User: The target is the addiction module toxin RelE, and the binder is a nanobody.

RelE sequence: MIEYSDNFLKEAKKLSKKYKLLKTDLKQAVNEILDNQDLGVYLGCDLYKKRVKNSSIPTGKSGGFRIIIYKQVEEKIILISIYSKNDKESLTDEELSELVNLHFNK

Starting nanobody: EVQLVESGGGVVQPGRSLRLSCAASGFTFRYSTMHWVRQAPGKGLEWIGNIDLVRDSNYNPSLKSLVTISRDDSTNTLYLQMNSLRAEDTAIYYCARSEGFIPPEGPDFNDLVSWGKGTLVTVSS

Predicted complex (target, then binder):
């Protein structure tokens, strides 16, 4: 099953104010994760970065959203962060570690 | 298995207040967006509102001033507070769970993957 972290939900709500088709884009991304096991690019430390189409703008997946996914073997899949490539290029290792720790230590 | 059990329904006089509860089990309540839905006799389903895992609430605009949704993650319990009840508030009140991201505008009913059996509220003099 897929769980949403508090940070992911806060970021998704913020993006949904700007991008009205975000719900549809997230539903497609979750289907790809669950049905095709498509987690995107492995970042190490059980983290993945998945590119997600932003249907609210004309750009393709390369200009869309990025979702950070945490998955240990045989464990739940946790969505840790979502951002638009227009707002930031990537997260640092320190930022990724902090977000994971916040989820498990709250 | 997922269980949602509503309670607190009954007969209440117009103008009074009523608090409904929903006991949840069989899933991780803390990470779920929880909803209240009602169905008046002979009518379709009406979404009342929800509360998400960060305790932000969203409401049907037509009901926003009359209802408050809260949650207690330590007891896995969802609440609906209803004020100034009217005869038209007579309905079966359902607790429901969604999966996926729910925008502030609310869910489609297809997003509601688990439902309680409901509790009847009758507003009558």
């Amino acid at each position: 099953m897929i769980e949403y972290s508090d940070n992911f939900l806060k970021e998704a709500k913020k993006l949904s104010k700007k991008y009205k088709l975000l719900k549809t884009d997230l539903k497609q991304a979750v289907n790809e994760i669950l049905d095709n096991q498509d987690l995107g690019v492995y970042l190490g430390c059980d983290l993945y970065k998945k590119r997600v189409k932003n249907s609210s703008i004309p750009t393709g997946k390369s200009g869309g959203f990025r979702i950070i996914i945490y998955k240990q073997v045989e464990e739940k899949i946790i969505l840790i962060s979502i951002y638009s490539k227009n707002d930031k290029e990537s997260l640092t290792d320190e930022e990724l570690s902090e977000l994971v720790n916040l989820h498990f230590n709250k | 298995e997922v269980q949602l059990v509503e309670s607190g329904g009954g007969v209440v006089q117009p103008g009074r207040s009523l608090r409904l509860s929903c006991a949840a089990s069989g899933f991780t309540f803390r990470y779920s967006t929880m909803h209240w839905v009602r169905q008046a006799p002979g009518k379709g389903l009406e979404w009342i509102g929800n509360i998400d895992l960060v305790r932000d609430s969203n409401y049907n605009p037509s009901l926003k001033s009359l209802v408050t949704i809260s949650r207690d993650d330590s007891t896995n319990t969802l609440y609906l507070q209803m004020n100034s009840l009217r005869a038209e508030d007579t309905a079966i009140y359902y607790c429901a769970r969604s999966e996926g991201f729910i925008p502030p505008e609310g869910p489609d009913f297809n997003d509601l993957v688990s439902w309680g059996k409901g509790t009847l509220v009758t507003v009558s003099s």

Where is the site?

Reply: It is a largely helical RelE surface, with hydrophobic L9, A12 and L26 among charged D6, K10, K13 and K23, plus a strand carrying E3 and Y4. All structures and binding effects here are computed, not measured. Numbering is sequential along each chain, without an antibody scheme.

User: What does T28->Q + V54->Q + F101->I do to the nanobody?

Reply: T28 grazes target E3 and K76, V54 rests against D6, L9 and K10, and F101 in CDR3 nestles among L9, A12, K13, S16, K23 and L26. The variant is predicted to bind far worse than the start. No reliable pose emerges, and no single edit can be blamed.

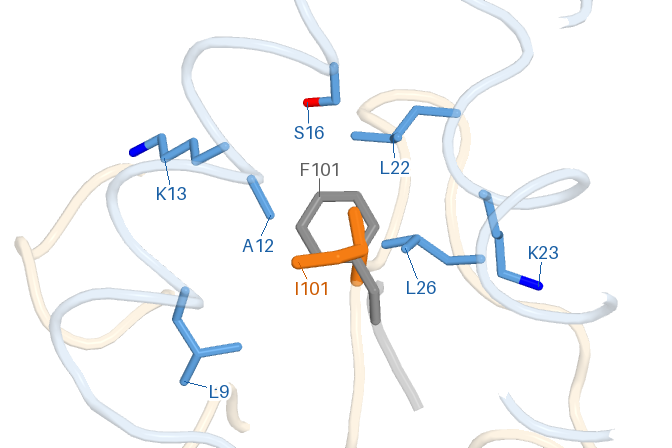
F101->I near target L9, A12, K13 and L26, with the old side chain gray, the new one orange and target residues blue. Each close-up shows one of several predicted models, with close polar atoms joined by dashes; the text counts only contacts that most of the models share.

User: And T28->Q + L53->K + F101->Y?

Reply: Besides T28 and F101, this replaces CDR2's L53, which touches target L9. Predicted binding is far worse, with no dependable pose. Lysine may suit that hydrophobic neighbor poorly, as may a hydroxyl in F101's niche.

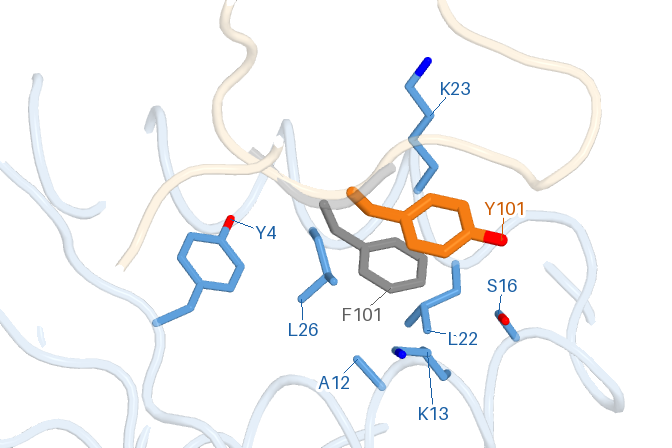
F101->Y, overlaid on the earlier pose, near target Y4, A12, S16 and L26.

User: What about G100->V + F101->Y + D111->Y?

Reply: All lie in CDR3, where G100 brushes target Y4 and D111 forms a salt bridge with K23. This variant is expected to bind far worse and cannot be placed confidently. Added bulk or lost charge could be responsible.

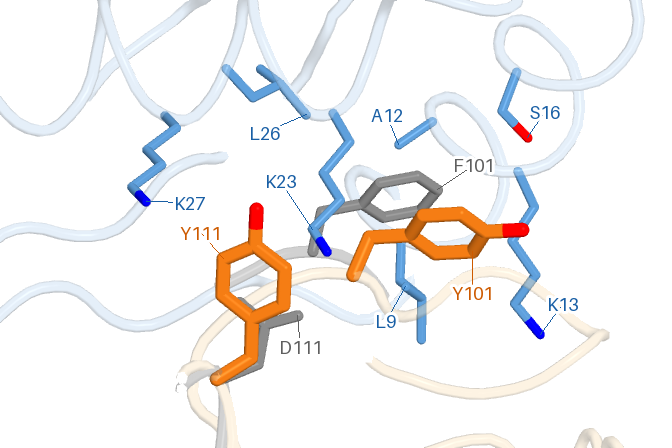
F101->Y + D111->Y, overlaid on the earlier pose, near target L9, K23 and K27.

User: D111->N alone?

Reply: This neutralizes a partner of target K23 while roughly keeping its shape. It is predicted to bind far worse. The pose is uncertain, but so small a change suggests the charge matters.

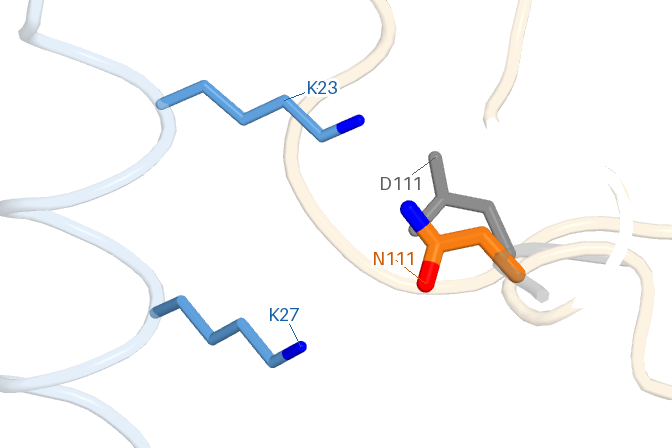
D111->N, overlaid on the earlier pose, near target K23 and K27.

User: How does Y31->L + E99->D + D111->G fare?

Reply: CDR1's Y31 lies against target E3 and H103, E99 has no stable partner, and D111 pairs with K23. Modelled binding is far worse, without a settled pose. Losing D111's charge might suffice, so the other edits are hard to judge.

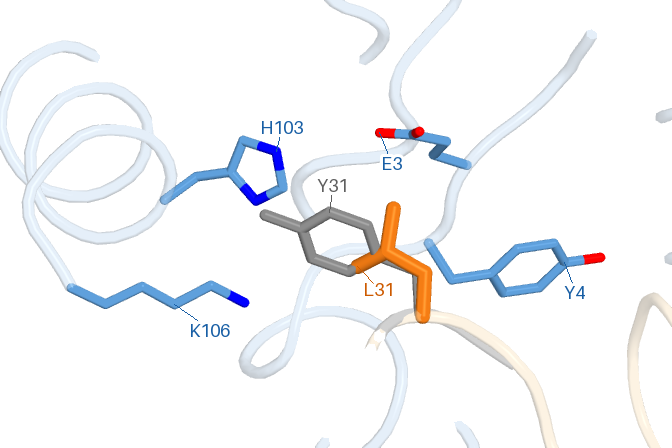
Y31->L, overlaid on the earlier pose, near target E3 and H103.

User: What about L53->Q + E99->K + P103->V?

Reply: L53 touches target L9, E99 nothing steadily, and P103 touches K23. The variant is predicted to bind better and becomes the current lead. Q53 keeps the L9 contact and adds hydrogen bonds to target D6 and the Y4 backbone. V103 still meets K23, K99 finds no regular partner, and binder D108 loses its K23 salt bridge. Glutamine's amide plausibly helps, though its effect is not isolated.

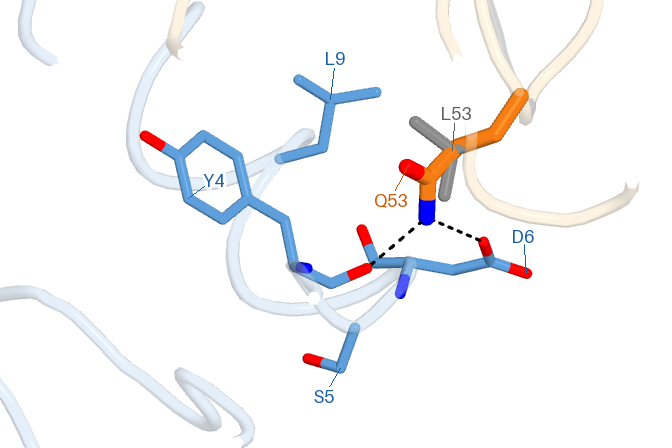
L53->Q near target Y4, S5, D6 and L9.

User: R55->K on that lead?

Reply: R55 in CDR2 makes no lasting target contact. Even so, the variant is predicted to bind far worse, with no trustworthy pose. The contacts do not explain this.

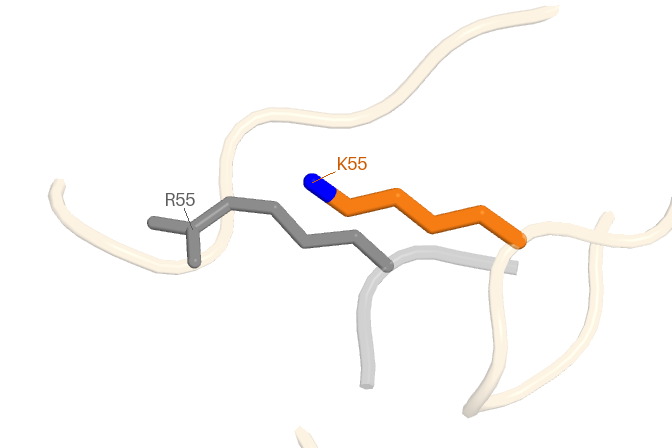
R55->K, with no target residue close enough to draw.

User: And V54->I?

Reply: V54 sits against target D6, L9 and K10. The prediction is far worse binding than the current lead's. Placement is uncertain; perhaps the extra carbon fits poorly in this version of the interface.

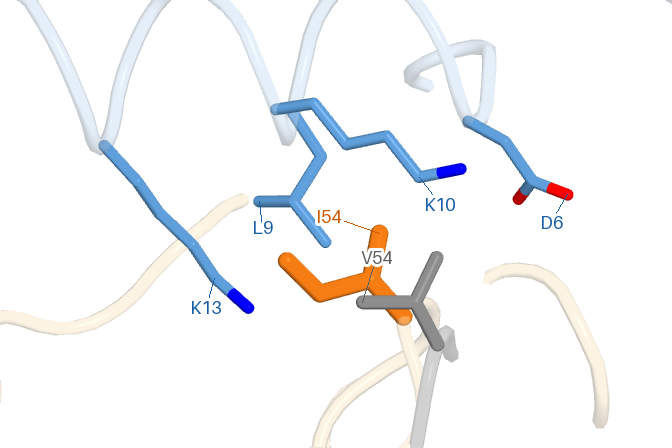
V54->I, overlaid on the earlier pose, near target D6, L9, K10 and K13.

User: What does N110->D do?

Reply: N110 in CDR3 has no consistent target partner. Predicted to bind better, this variant becomes the current lead. D110 has no such partner either, but binder D108 regains its salt bridge to target K23, while D111 loses one to K27. Extra negative charge may suit this lysine-rich surface.

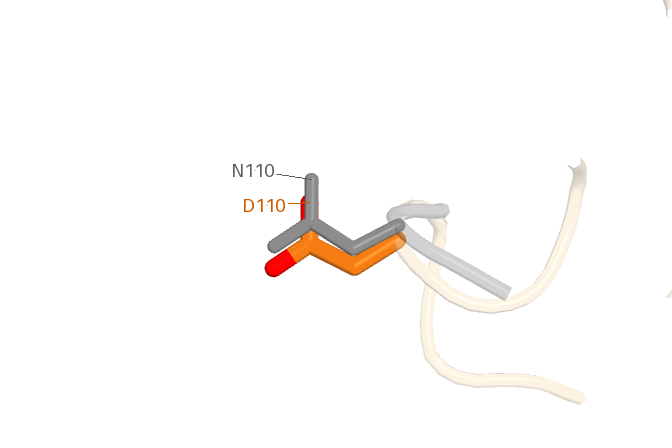
N110->D, with no target residue near enough to show.

User: How about Q53->H + F101->W + D111->Y?

Reply: Q53 hydrogen-bonds to target Y4 and D6, F101 fills its niche with its backbone also bonded to Y4, and D111 pairs with K23. Computed binding is far worse, and no convincing pose appears. Tryptophan may be too large, but losing D111's charge could be enough.

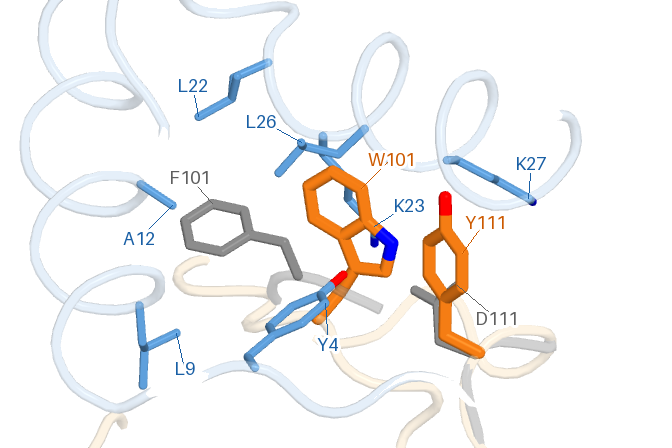
F101->W + D111->Y, overlaid on the earlier pose, near target L9, K23 and L26.

User: And V54->I + N58->Y + V103->P?

Reply: In the current lead, V54 touches target D6 and K10, CDR2's N58 nothing steadily, and V103 touches K23. This combination is predicted to bind better and is carried forward. I54 additionally reaches target L9, Y58 lies against K13 and hydrogen-bonds to it, and the restored P103 keeps the K23 contact. Tyrosine may help by matching both lysine's carbon chain and its polar tip. Since V54->I fares badly alone, its effect seems to depend on the surrounding sequence.

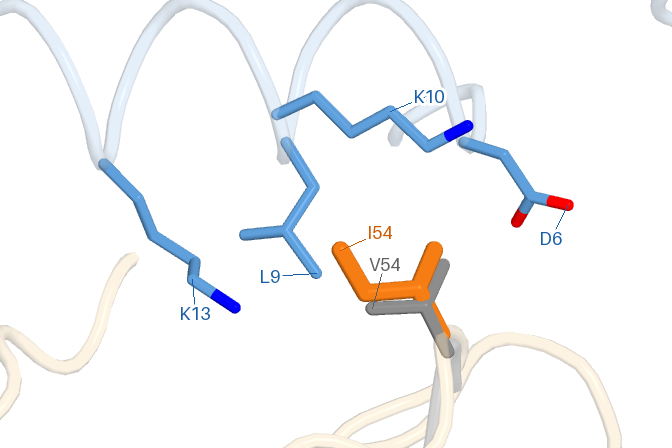
V54->I near target D6, L9, K10 and K13.

User: What about Y58->H + G100->R + F101->A?

Reply: Y58 holds target K13, G100 skims Y4, and F101 spans the patch around A12. The variant is expected to bind far worse, with its pose unresolved. Alanine probably leaves a gap, and arginine may be repelled by the target's lysines.

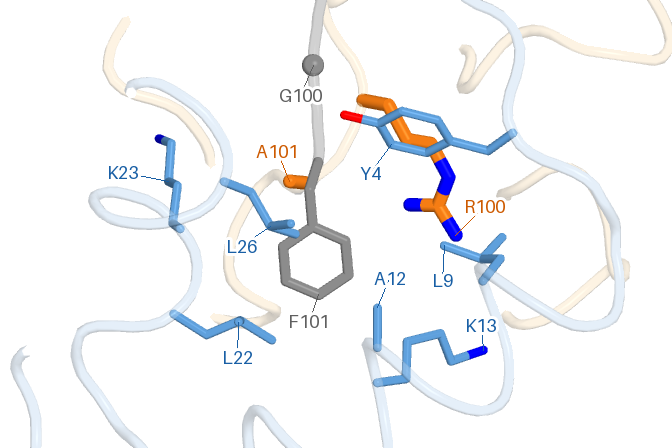
F101->A + G100->R, overlaid on the earlier pose, near target Y4, L9, A12 and L26.

User: Y31->N + Q53->K + F101->K?

Reply: Y31 meets target E3 and H103, Q53 meets Y4, D6 and L9, and F101 covers the hydrophobic patch. Predicted binding is far worse, with no clear placement. Removing two rings and adding positive charge likely suits this surface poorly.

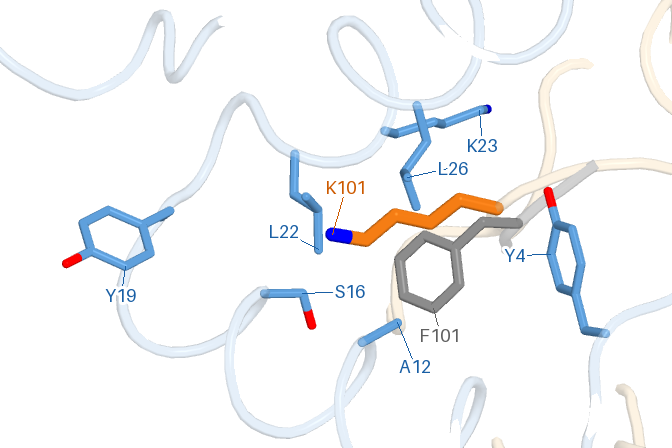
F101->K, overlaid on the earlier pose, near target A12, L22, K23 and L26.

User: How does Q53->L + I54->L + D111->E do?

Reply: Q53 bonds to target Y4 and D6, I54 contacts D6, L9 and K10, and D111 pairs with K23. It is predicted to bind far worse. No pose is reliable, but leucine cannot make glutamine's side-chain hydrogen bonds, and altered branching or reach may also matter.

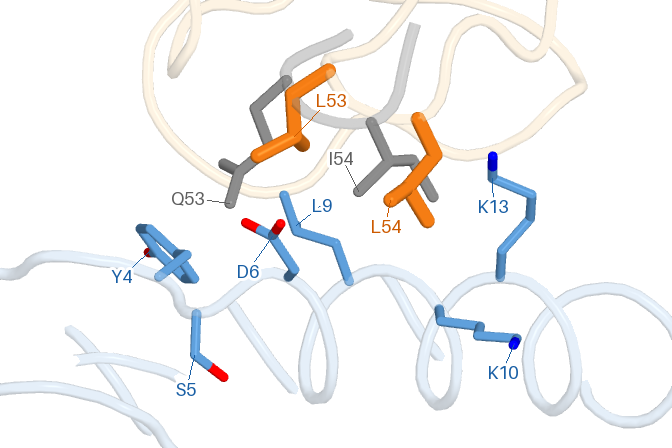
I54->L + Q53->L near target Y4, D6, L9 and K10.

User: And D56->W + F101->T + P103->W?

Reply: D56 forms a salt bridge with target K13, F101 occupies its niche, and P103 leans on K23. Modelled binding is far worse, without a credible pose. Lost charge, lost packing and tryptophan's bulk are all possible causes.

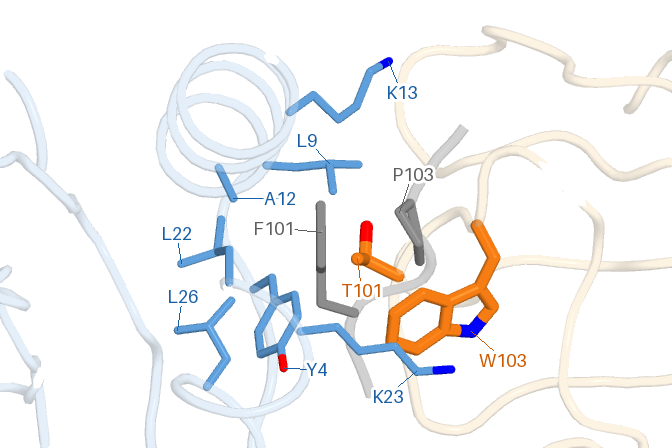
F101->T + P103->W, overlaid on the earlier pose, near target L9, A12, K23 and L26.

User: What does D52->Q do?

Reply: D52 in CDR2 touches target L9 and forms a salt bridge with K13. The variant is predicted to bind far worse. Q52 keeps no stable target contact, and binder F101 loses touch with target K23, suggesting that the aspartate helps seat the wider interface.

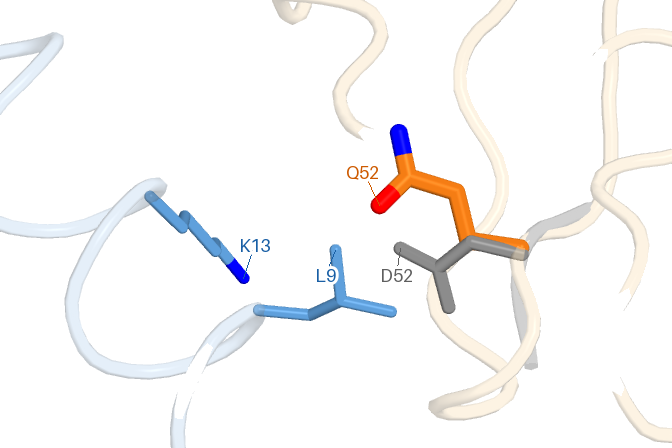
D52->Q near target L9 and K13.

User: Which design comes out best overall?

Reply: The one carrying L53->Q + V54->I + N58->Y + E99->K + N110->D. It is predicted to bind far better than the start, with a confidently modelled interface.

Final nanobody: EVQLVESGGGVVQPGRSLRLSCAASGFTFRYSTMHWVRQAPGKGLEWIGNIDQIRDSYYNPSLKSLVTISRDDSTNTLYLQMNSLRAEDTAIYYCARSKGFIPPEGPDFDDLVSWGKGTLVTVSS

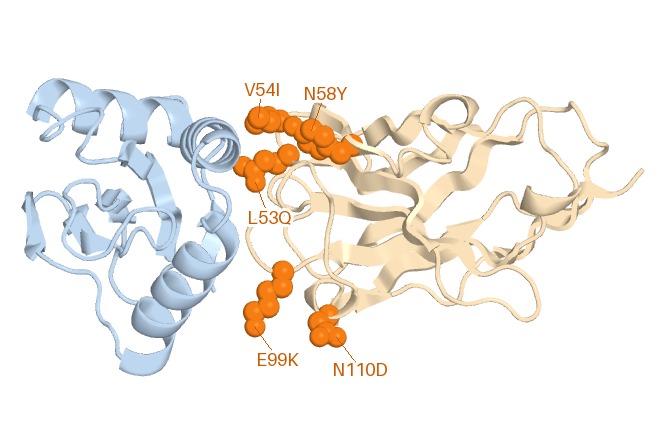
The final complex, with the target pale blue, the binder pale orange and side chains differing from the start as orange spheres.

User: What does RelE want from a binder?

Reply: The predictions favor a covered hydrophobic patch flanked by acidic side chains. Binder F101 covers target L9, A12 and L26; every variant replacing it fares far worse, though always alongside other edits. Binder D52 and D56 pair with target K13, which Y58 also holds, while D108 and D111 pair with K23 beside P103.

At binder position 53, they favor an amide bonding to target Y4 and D6, and at 54, valine or isoleucine depending on context. In CDR1, T28 hydrogen-bonds to target K76, R30 pairs with D6, and Y31's ring meets E3 and H103.

They argue against neutralizing binder D52 or D111, replacing F101, or assuming that a mild edit without steady contacts, such as R55->K, is harmless.